A binder at this site must cover nonpolar side chains spread over helices, strands and loops, while accommodating the backbone groups and charged residues among them. Burying a greasy surface is generally favorable, but taking water away from a polar group is costly unless it finds a new partner.

The target is a DUF2203 domain-containing protein: MGRIFTLDEARALMPQVKAVTEPVYTLAASLAEELSQAEDAKDEARAEDLRDRLQVLVRTWQQSMQDLEADVKGLWLVDFDSGDGYWCWAYPEESLDHWHSYEGGFRSRVPADQRPGVQA

The starting design is a 69-residue helical minibinder: MSKVEELREVYEELAREVEDPEAKRFLLDQLAYFLSVAEKLGDREKVERFANRAIAFAPFMLEFYERRR

Predicted starting complex, target first:
Amino acid sequence: MGRIFTLDEARALMPQVKAVTEPVYTLAASLAEELSQAEDAKDEARAEDLRDRLQVLVRTWQQSMQDLEADVKGLWLVDFDSGDGYWCWAYPEESLDHWHSYEGGFRSRVPADQRPGVQA
Amino acid sequence: MSKVEELREVYEELAREVEDPEAKRFLLDQLAYFLSVAEKLGDREKVERFANRAIAFAPFMLEFYERRR
């Protein structure tokens, strides 16, 4: 049973989400670049080591987001259950400003103030 | 083939290879997100570097998806 967030409650967690995600993305991106180089060089042992390290890093990031009771829908996408869909943040966006339905995803998201039933 | 076109092809092929419709949707949403970031970068070197990173993430996407609830 996951937590239901108002937009303000989810936004209050965004400093933590961003503070965790930025260094993880930076290291993951560096490992991904090294992995590409190892694969190009056909260095199988190094490539396997880099894949393992990247996998551990991604799992650790996912766990950190789940500890905040957020849902991780992809690299680097963080969702907060709104009770009728998800408040959706995508690295490196400055703020949490989008929403999508439970059935939707990144392609279907709208500005948070255009969420169905929140019309002016 | 540009790196953005390569990125698209990698994720579209992964999506074609999976049978689960939800997993296909996940992969295509992941691609759409990466393409949206690349579009905003503007600088060719930054776009190519970002696309290469996104391609390198591709092998982990299905395992990542399977660990979701």

All structures and binding effects here are computed predictions; none is measured. Replacements are always in the binder, and each trial is compared with the current lead, initially the starting design.

Trial 1 makes Leu28→Tyr + Gln30→Val in helix 2. Leu28 only grazes target Arg107, while Gln30 rests on target Gly74 and hydrogen-bonds to the backbone of Leu75. The predicted effect is weaker binding, so the pair is dropped. Tyr28 still only grazes the arginine, and Val30 makes no lasting contact. Valine's inability to supply that hydrogen bond may matter, but the two effects are not separated.

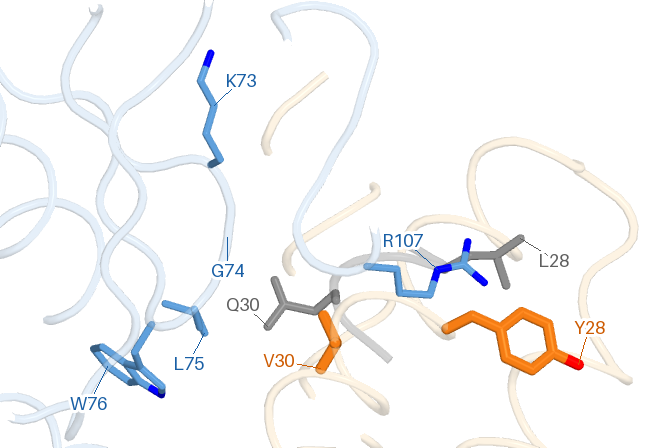
Leu28→Tyr + Gln30→Val near target Gly74, Leu75 and Arg107, with old side chains gray, new ones orange and target residues blue. Each close-up shows one of several predicted models, with close polar atoms joined by dashes; the text follows the consensus of the predictions, so the two can differ.

Trial 2 combines Tyr33→Val + Arg49→Asn. Tyr33, in helix 2, nestles among target Leu75, Trp76, Leu77, Ala90, Tyr91 and Phe106, hydrogen-bonding to the Tyr91 backbone. Arg49, in helix 3, brushes target Glu33. Should the binder carry both, its affinity is expected to fall. Val33 reaches only target Leu77 and Phe106, and Asn49 has no steady partner. Emptying the tyrosine's pocket is a plausible cause, though not an isolated one.

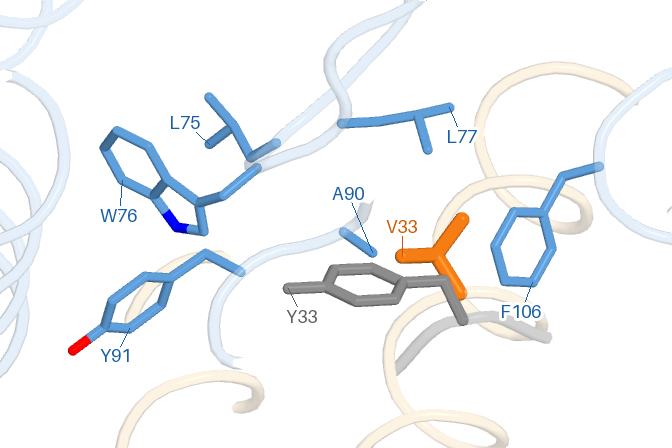
Tyr33→Val among target Leu75, Trp76, Leu77, Ala90, Tyr91 and Phe106.

Trial 3, Arg49→Glu, reverses the charge that brushes target Glu33. Checked computationally, it looks like a wash and is not kept. Glu49 finds no regular contact, while binder Ala56 now meets target Glu33. Position 49 appears to contribute little, which adds to the suspicion about Tyr33.

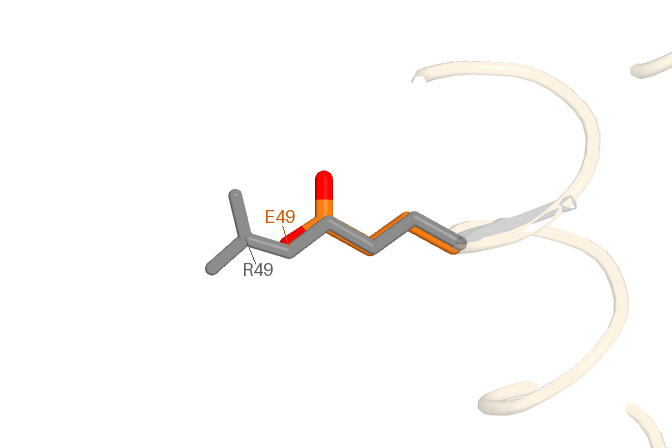
Arg49→Glu, with the old binder overlaid on the new pose and no target residue near enough to draw.

Trial 4 makes Phe60→Tyr in helix 3, where the ring lies against target Leu54 and Gln55. Predicted binding gets neither stronger nor weaker, and Phe60 stays. Tyr60 keeps both contacts, touches target Arg51 and hydrogen-bonds to its backbone. The new bond may merely repay the cost of removing water from the hydroxyl.

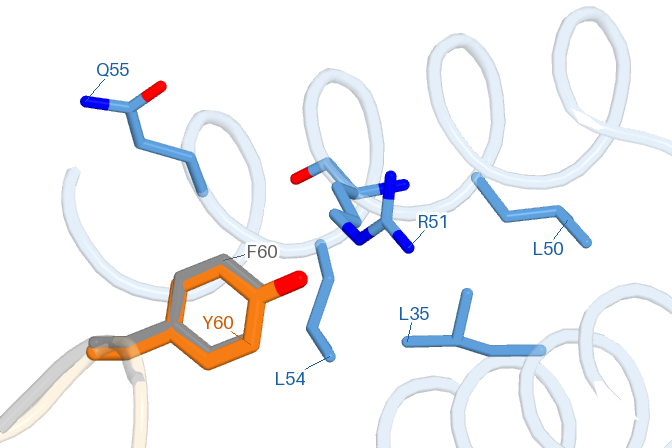
Phe60→Tyr beside target Arg51, Leu54 and Gln55.

Trial 5 pairs Phe64→Leu + Arg67→Ser farther along helix 3. Phe64 covers target Val58, Gly74 and Leu75, and Arg67 sits near the like charge of target Arg59. With both, modelled affinity holds steady, leaving the current lead in place. Leu64 loses target Val58, while Ser67 hydrogen-bonds to target Gln62. Reduced packing and relieved repulsion might cancel, or both might be minor.

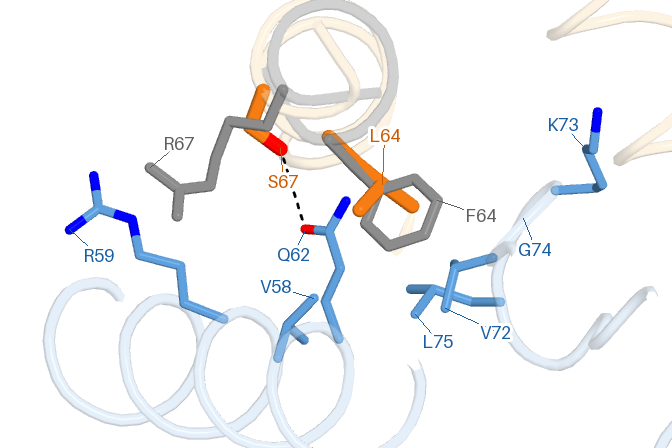
Phe64→Leu + Arg67→Ser near target Val58, Arg59, Gln62, Gly74 and Leu75.

Trial 6, Met61→Phe, alters a helix 3 residue touching target Leu75. In the prediction, it looks like a large downgrade and is discarded. Phe61 touches the same leucine, so the contacts do not explain the loss. Perhaps a rigid ring fits poorly where flexible methionine can adapt.

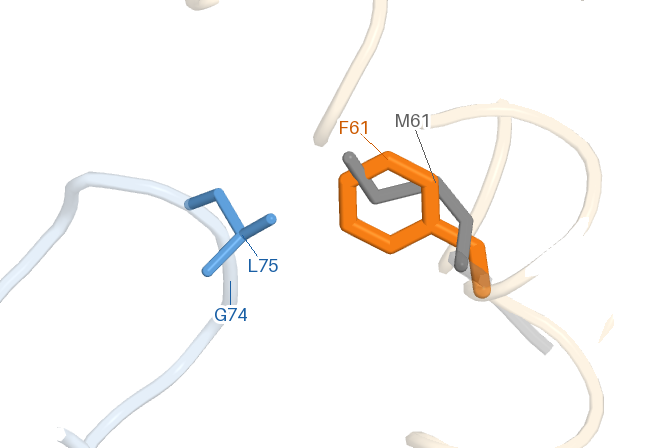
Met61→Phe beside target Gly74 and Leu75.

Trial 7 makes Phe60→Leu, returning to the ring against target Leu54 and Gln55. The expected effect is stronger binding, and this becomes the current lead. Leu60 retains both partners. Elsewhere, binder Asp29 gains packing and a backbone hydrogen bond with target Arg107, while binder Phe64 leaves target Leu75. Leucine may fit this helical surface more comfortably than either aromatic side chain.

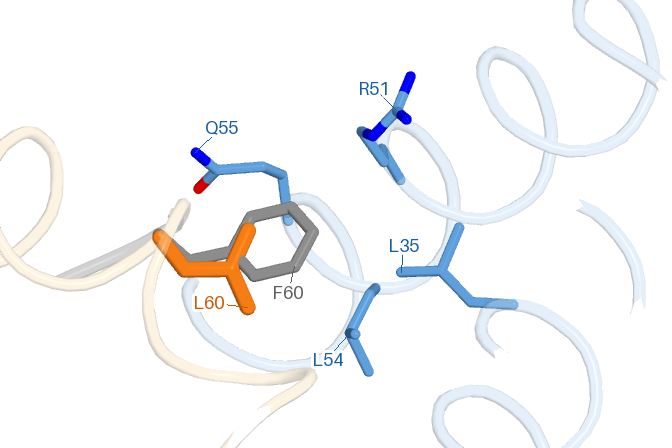
Phe60→Leu near target Leu35, Arg51, Leu54 and Gln55.

Trial 8, Arg68→Ile, changes a residue near the end of helix 3 that hydrogen-bonds to the backbone of target Lys73. Should the binder carry it, affinity is predicted to rise greatly, and Ile68 joins Leu60 in the current lead. Isoleucine settles against target Gln62, Val72 and Lys73. Binder Phe64 regains target Leu75, Asp29 trades its new contacts for target Phe106, and Phe57 loses target Trp76. Compact nonpolar packing is probably worth more here than a flexible arginine's hydrogen bond.

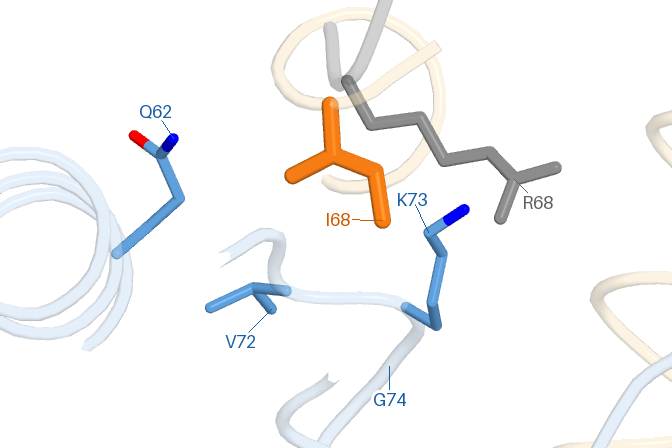
Arg68→Ile beside target Gln62, Val72 and Lys73.

Trial 9 combines Gln30→Ile + Glu63→Phe. Gln30 touches target Leu75 and bonds to its backbone; Glu63, in helix 3, hydrogen-bonds to target Gln55 and forms a salt bridge with target Arg59. Computationally, this looks like a severe downgrade and is dropped. Ile30 meets target Leu77 instead, and Phe63 has no stable partner. The lost polar interactions are a likely cause, though each replacement's share is unknown.

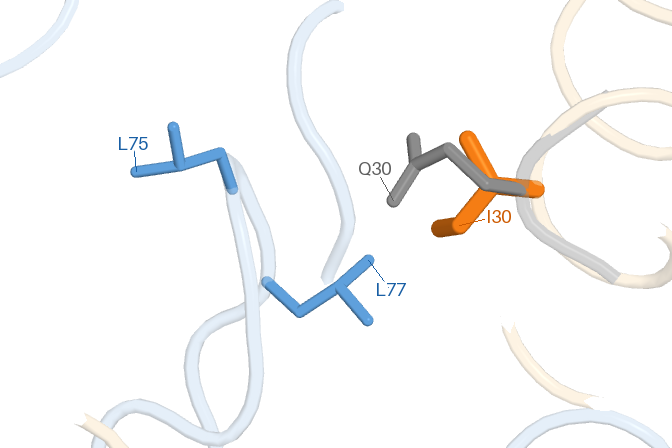
Gln30→Ile near target Leu75 and Leu77, with the old binder overlaid on the new pose.

Trial 10 makes Arg25→Asp in helix 2, where arginine scarcely reaches target Glu103 and Arg107. The predicted effect is stronger binding, so Asp25 enters the current lead. It forms a salt bridge with target Arg107, which also gains contacts with binder Leu28 and Asp29, although binder Ala56 and Phe57 shed some packing. Offering the arginine an opposite charge probably helps hold it against helix 2.

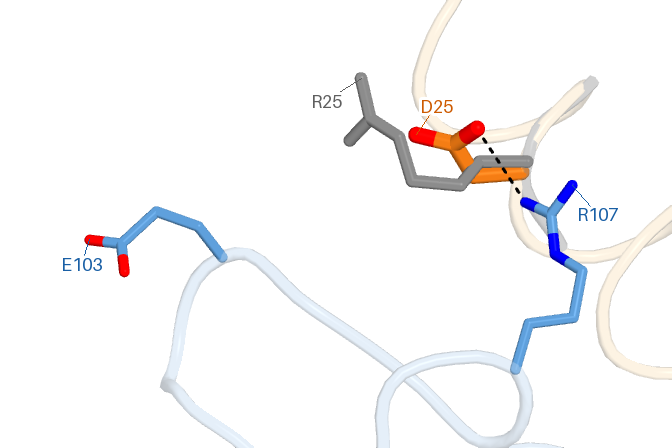
Arg25→Asp near target Glu103 and Arg107.

Trial 11, Leu28→Ala, shortens a side chain now resting on target Arg107. With alanine there, affinity is expected to hold steady, and Leu28 remains. Ala28 still touches the arginine, suggesting that leucine's extra bulk adds little.

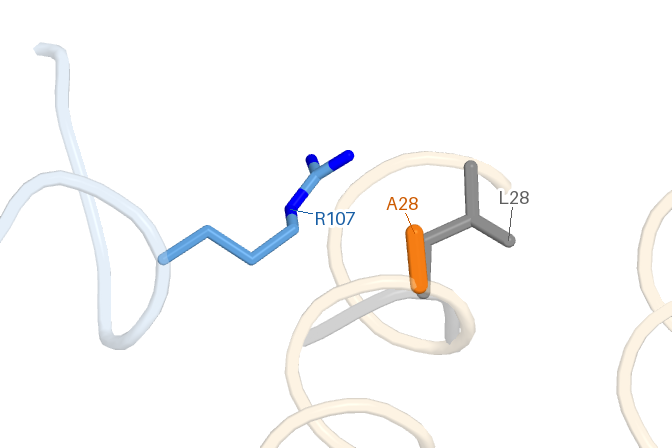
Leu28→Ala beside target Arg107.

Trial 12, Phe57→Ala, removes a helix 3 ring contacting target Ala32, Leu54 and Leu75. As modelled, it looks like a draw and is not adopted. Ala57 makes no persistent contact, so the contacts leave this tolerance unexplained. A residue can evidently sit in an interface without contributing much overall.

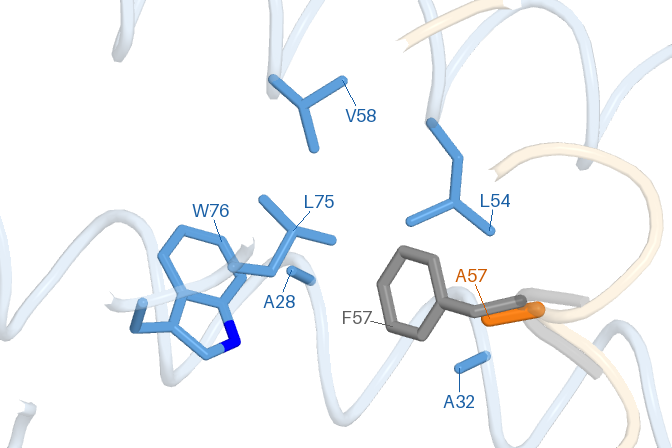
Phe57→Ala near target Ala32, Leu54 and Leu75.

Trial 13 pairs Ala56→Asp + Phe64→Val in helix 3. Ala56 touches target Leu35 and Ser36, while Phe64 spans target Val58, Val72, Gly74 and Leu75. Computed binding is about the same, and neither is kept. Asp56 meets target Ala32, and Val64 retains only target Leu75. New helix 2 contacts with target Gly74 and Pro92 may offset the losses.

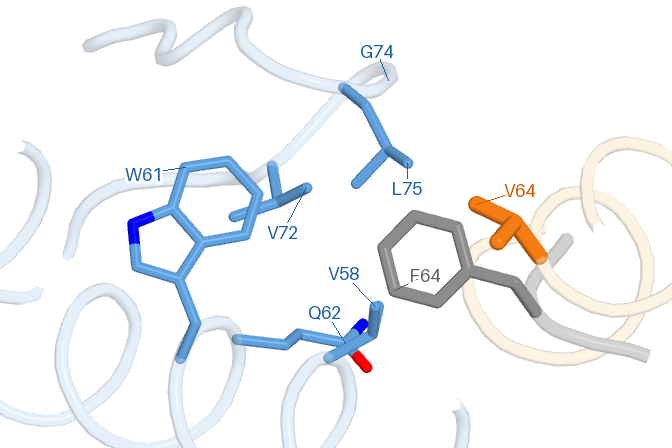
Phe64→Val near target Val58, Val72, Gly74 and Leu75.

Trial 14 makes Arg53→Lys in helix 3. Arg53 lies along target Ala29, Ala32 and Glu33, forming a salt bridge with the glutamate. Should the binder carry lysine, predicted affinity stays level, so the current lead stands. Lys53 preserves the packing without the bridge, which suggests that this charge pair is dispensable.

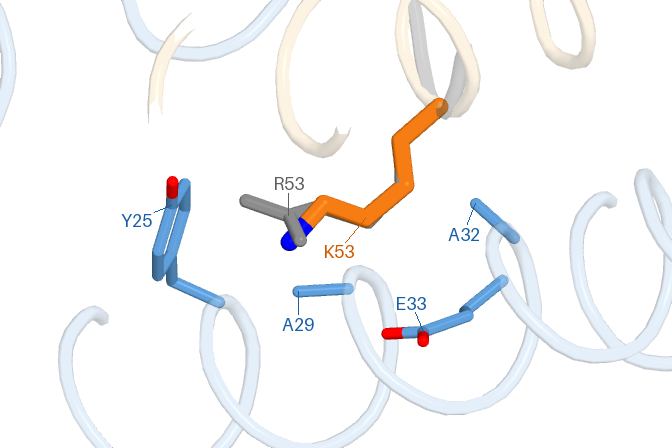
Arg53→Lys beside target Ala29, Ala32 and Glu33.

Trial 15 tests Leu28→Tyr alone, at the contact with target Arg107. In the calculation it looks like another wash and is set aside. Tyr28 also leans on the arginine. Together with the alanine result, this suggests that size matters little here, and points toward Gln30→Val in trial 1, although the surrounding design has since changed.

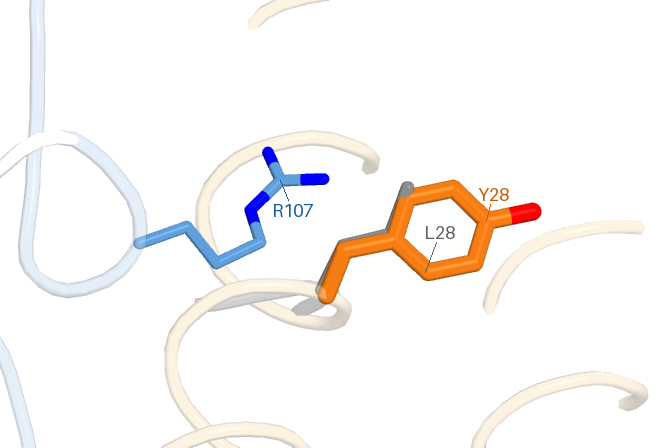
Leu28→Tyr beside target Arg107.

Trial 16, Phe64→Tyr, adds a hydroxyl to the ring covering target Val58, Val72, Gly74 and Leu75. The expected effect is weaker binding, so Phe64 stays. Tyr64 loses target Val72, and binder Phe26 loses target Lys73. Since smaller nonpolar residues are tolerated here in paired replacements, the hydroxyl's polarity or added length seems a likelier problem than lost contact alone.

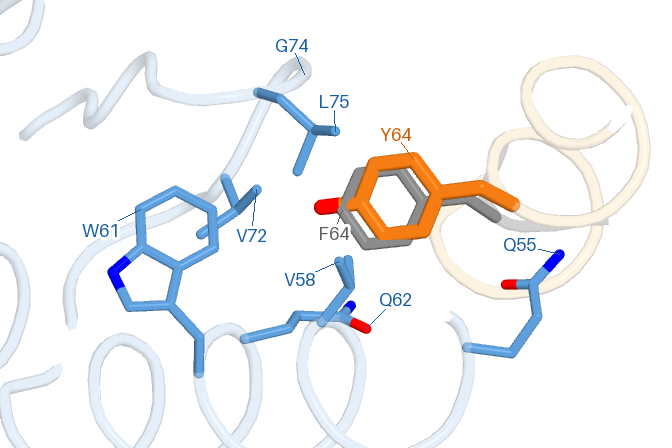
Phe64→Tyr among target Val58, Val72, Gly74 and Leu75.

Trial 17 combines Leu28→Asp + Arg53→Val. Leu28 rests on target Arg107; Arg53 touches target Ala29 and Ala32 and pairs with target Glu33. With both replacements, affinity is predicted to rise, and both are kept. Asp28 only skims the arginine, while Val53 sits against target Ala28, Ala29 and Trp76. Helix 2 contacts also shift, with binder Asp29 gaining a hydrogen bond to the backbone of target Phe106. Added negative charge near the arginine, valine's nonpolar fit, or both could be responsible.

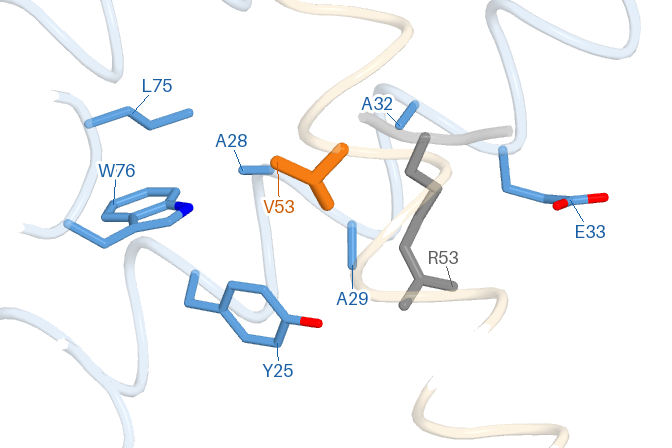
Arg53→Val near target Ala28, Ala29, Glu33 and Trp76.

The best design overall carries Arg25→Asp + Leu28→Asp + Arg53→Val + Phe60→Leu + Arg68→Ile. Its interface is modelled with confidence, and its predicted binding is far better than that of the start.

Its sequence is: MSKVEELREVYEELAREVEDPEAKDFLDDQLAYFLSVAEKLGDREKVERFANVAIAFAPLMLEFYERIR

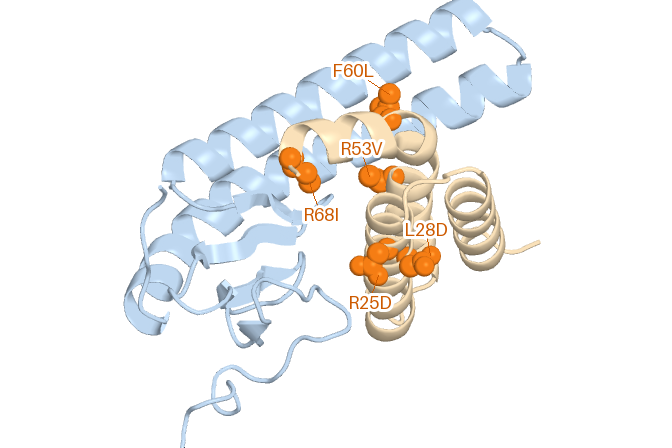
The final complex, with the target pale blue, the binder pale orange and side chains that differ from the start as orange spheres.

On binder helix 2, the predictions favor aspartates at 25 and 29 facing target Arg107, glutamine at 30 bonding to the target backbone, and tyrosine at 33 filling the pocket around target Tyr91 and Phe106. Support for Asp29 comes from contacts alone, and support for Gln30 and Tyr33 from paired replacements.

On helix 3, they favor aliphatic packing: leucine at 60 against target Leu54 and Gln55, and especially isoleucine at 68 against target Gln62, Val72 and Lys73. Methionine suits 61 and a nonpolar residue suits 64, while valine at 53 and glutamate at 63 have less direct support. Positions 28, 49 and 57 appear forgiving. The predictions argue against phenylalanine at 61, tyrosine at 64, shrinking Tyr33, and exchanging the partnered polar groups at 30 and 63 for greasy side chains.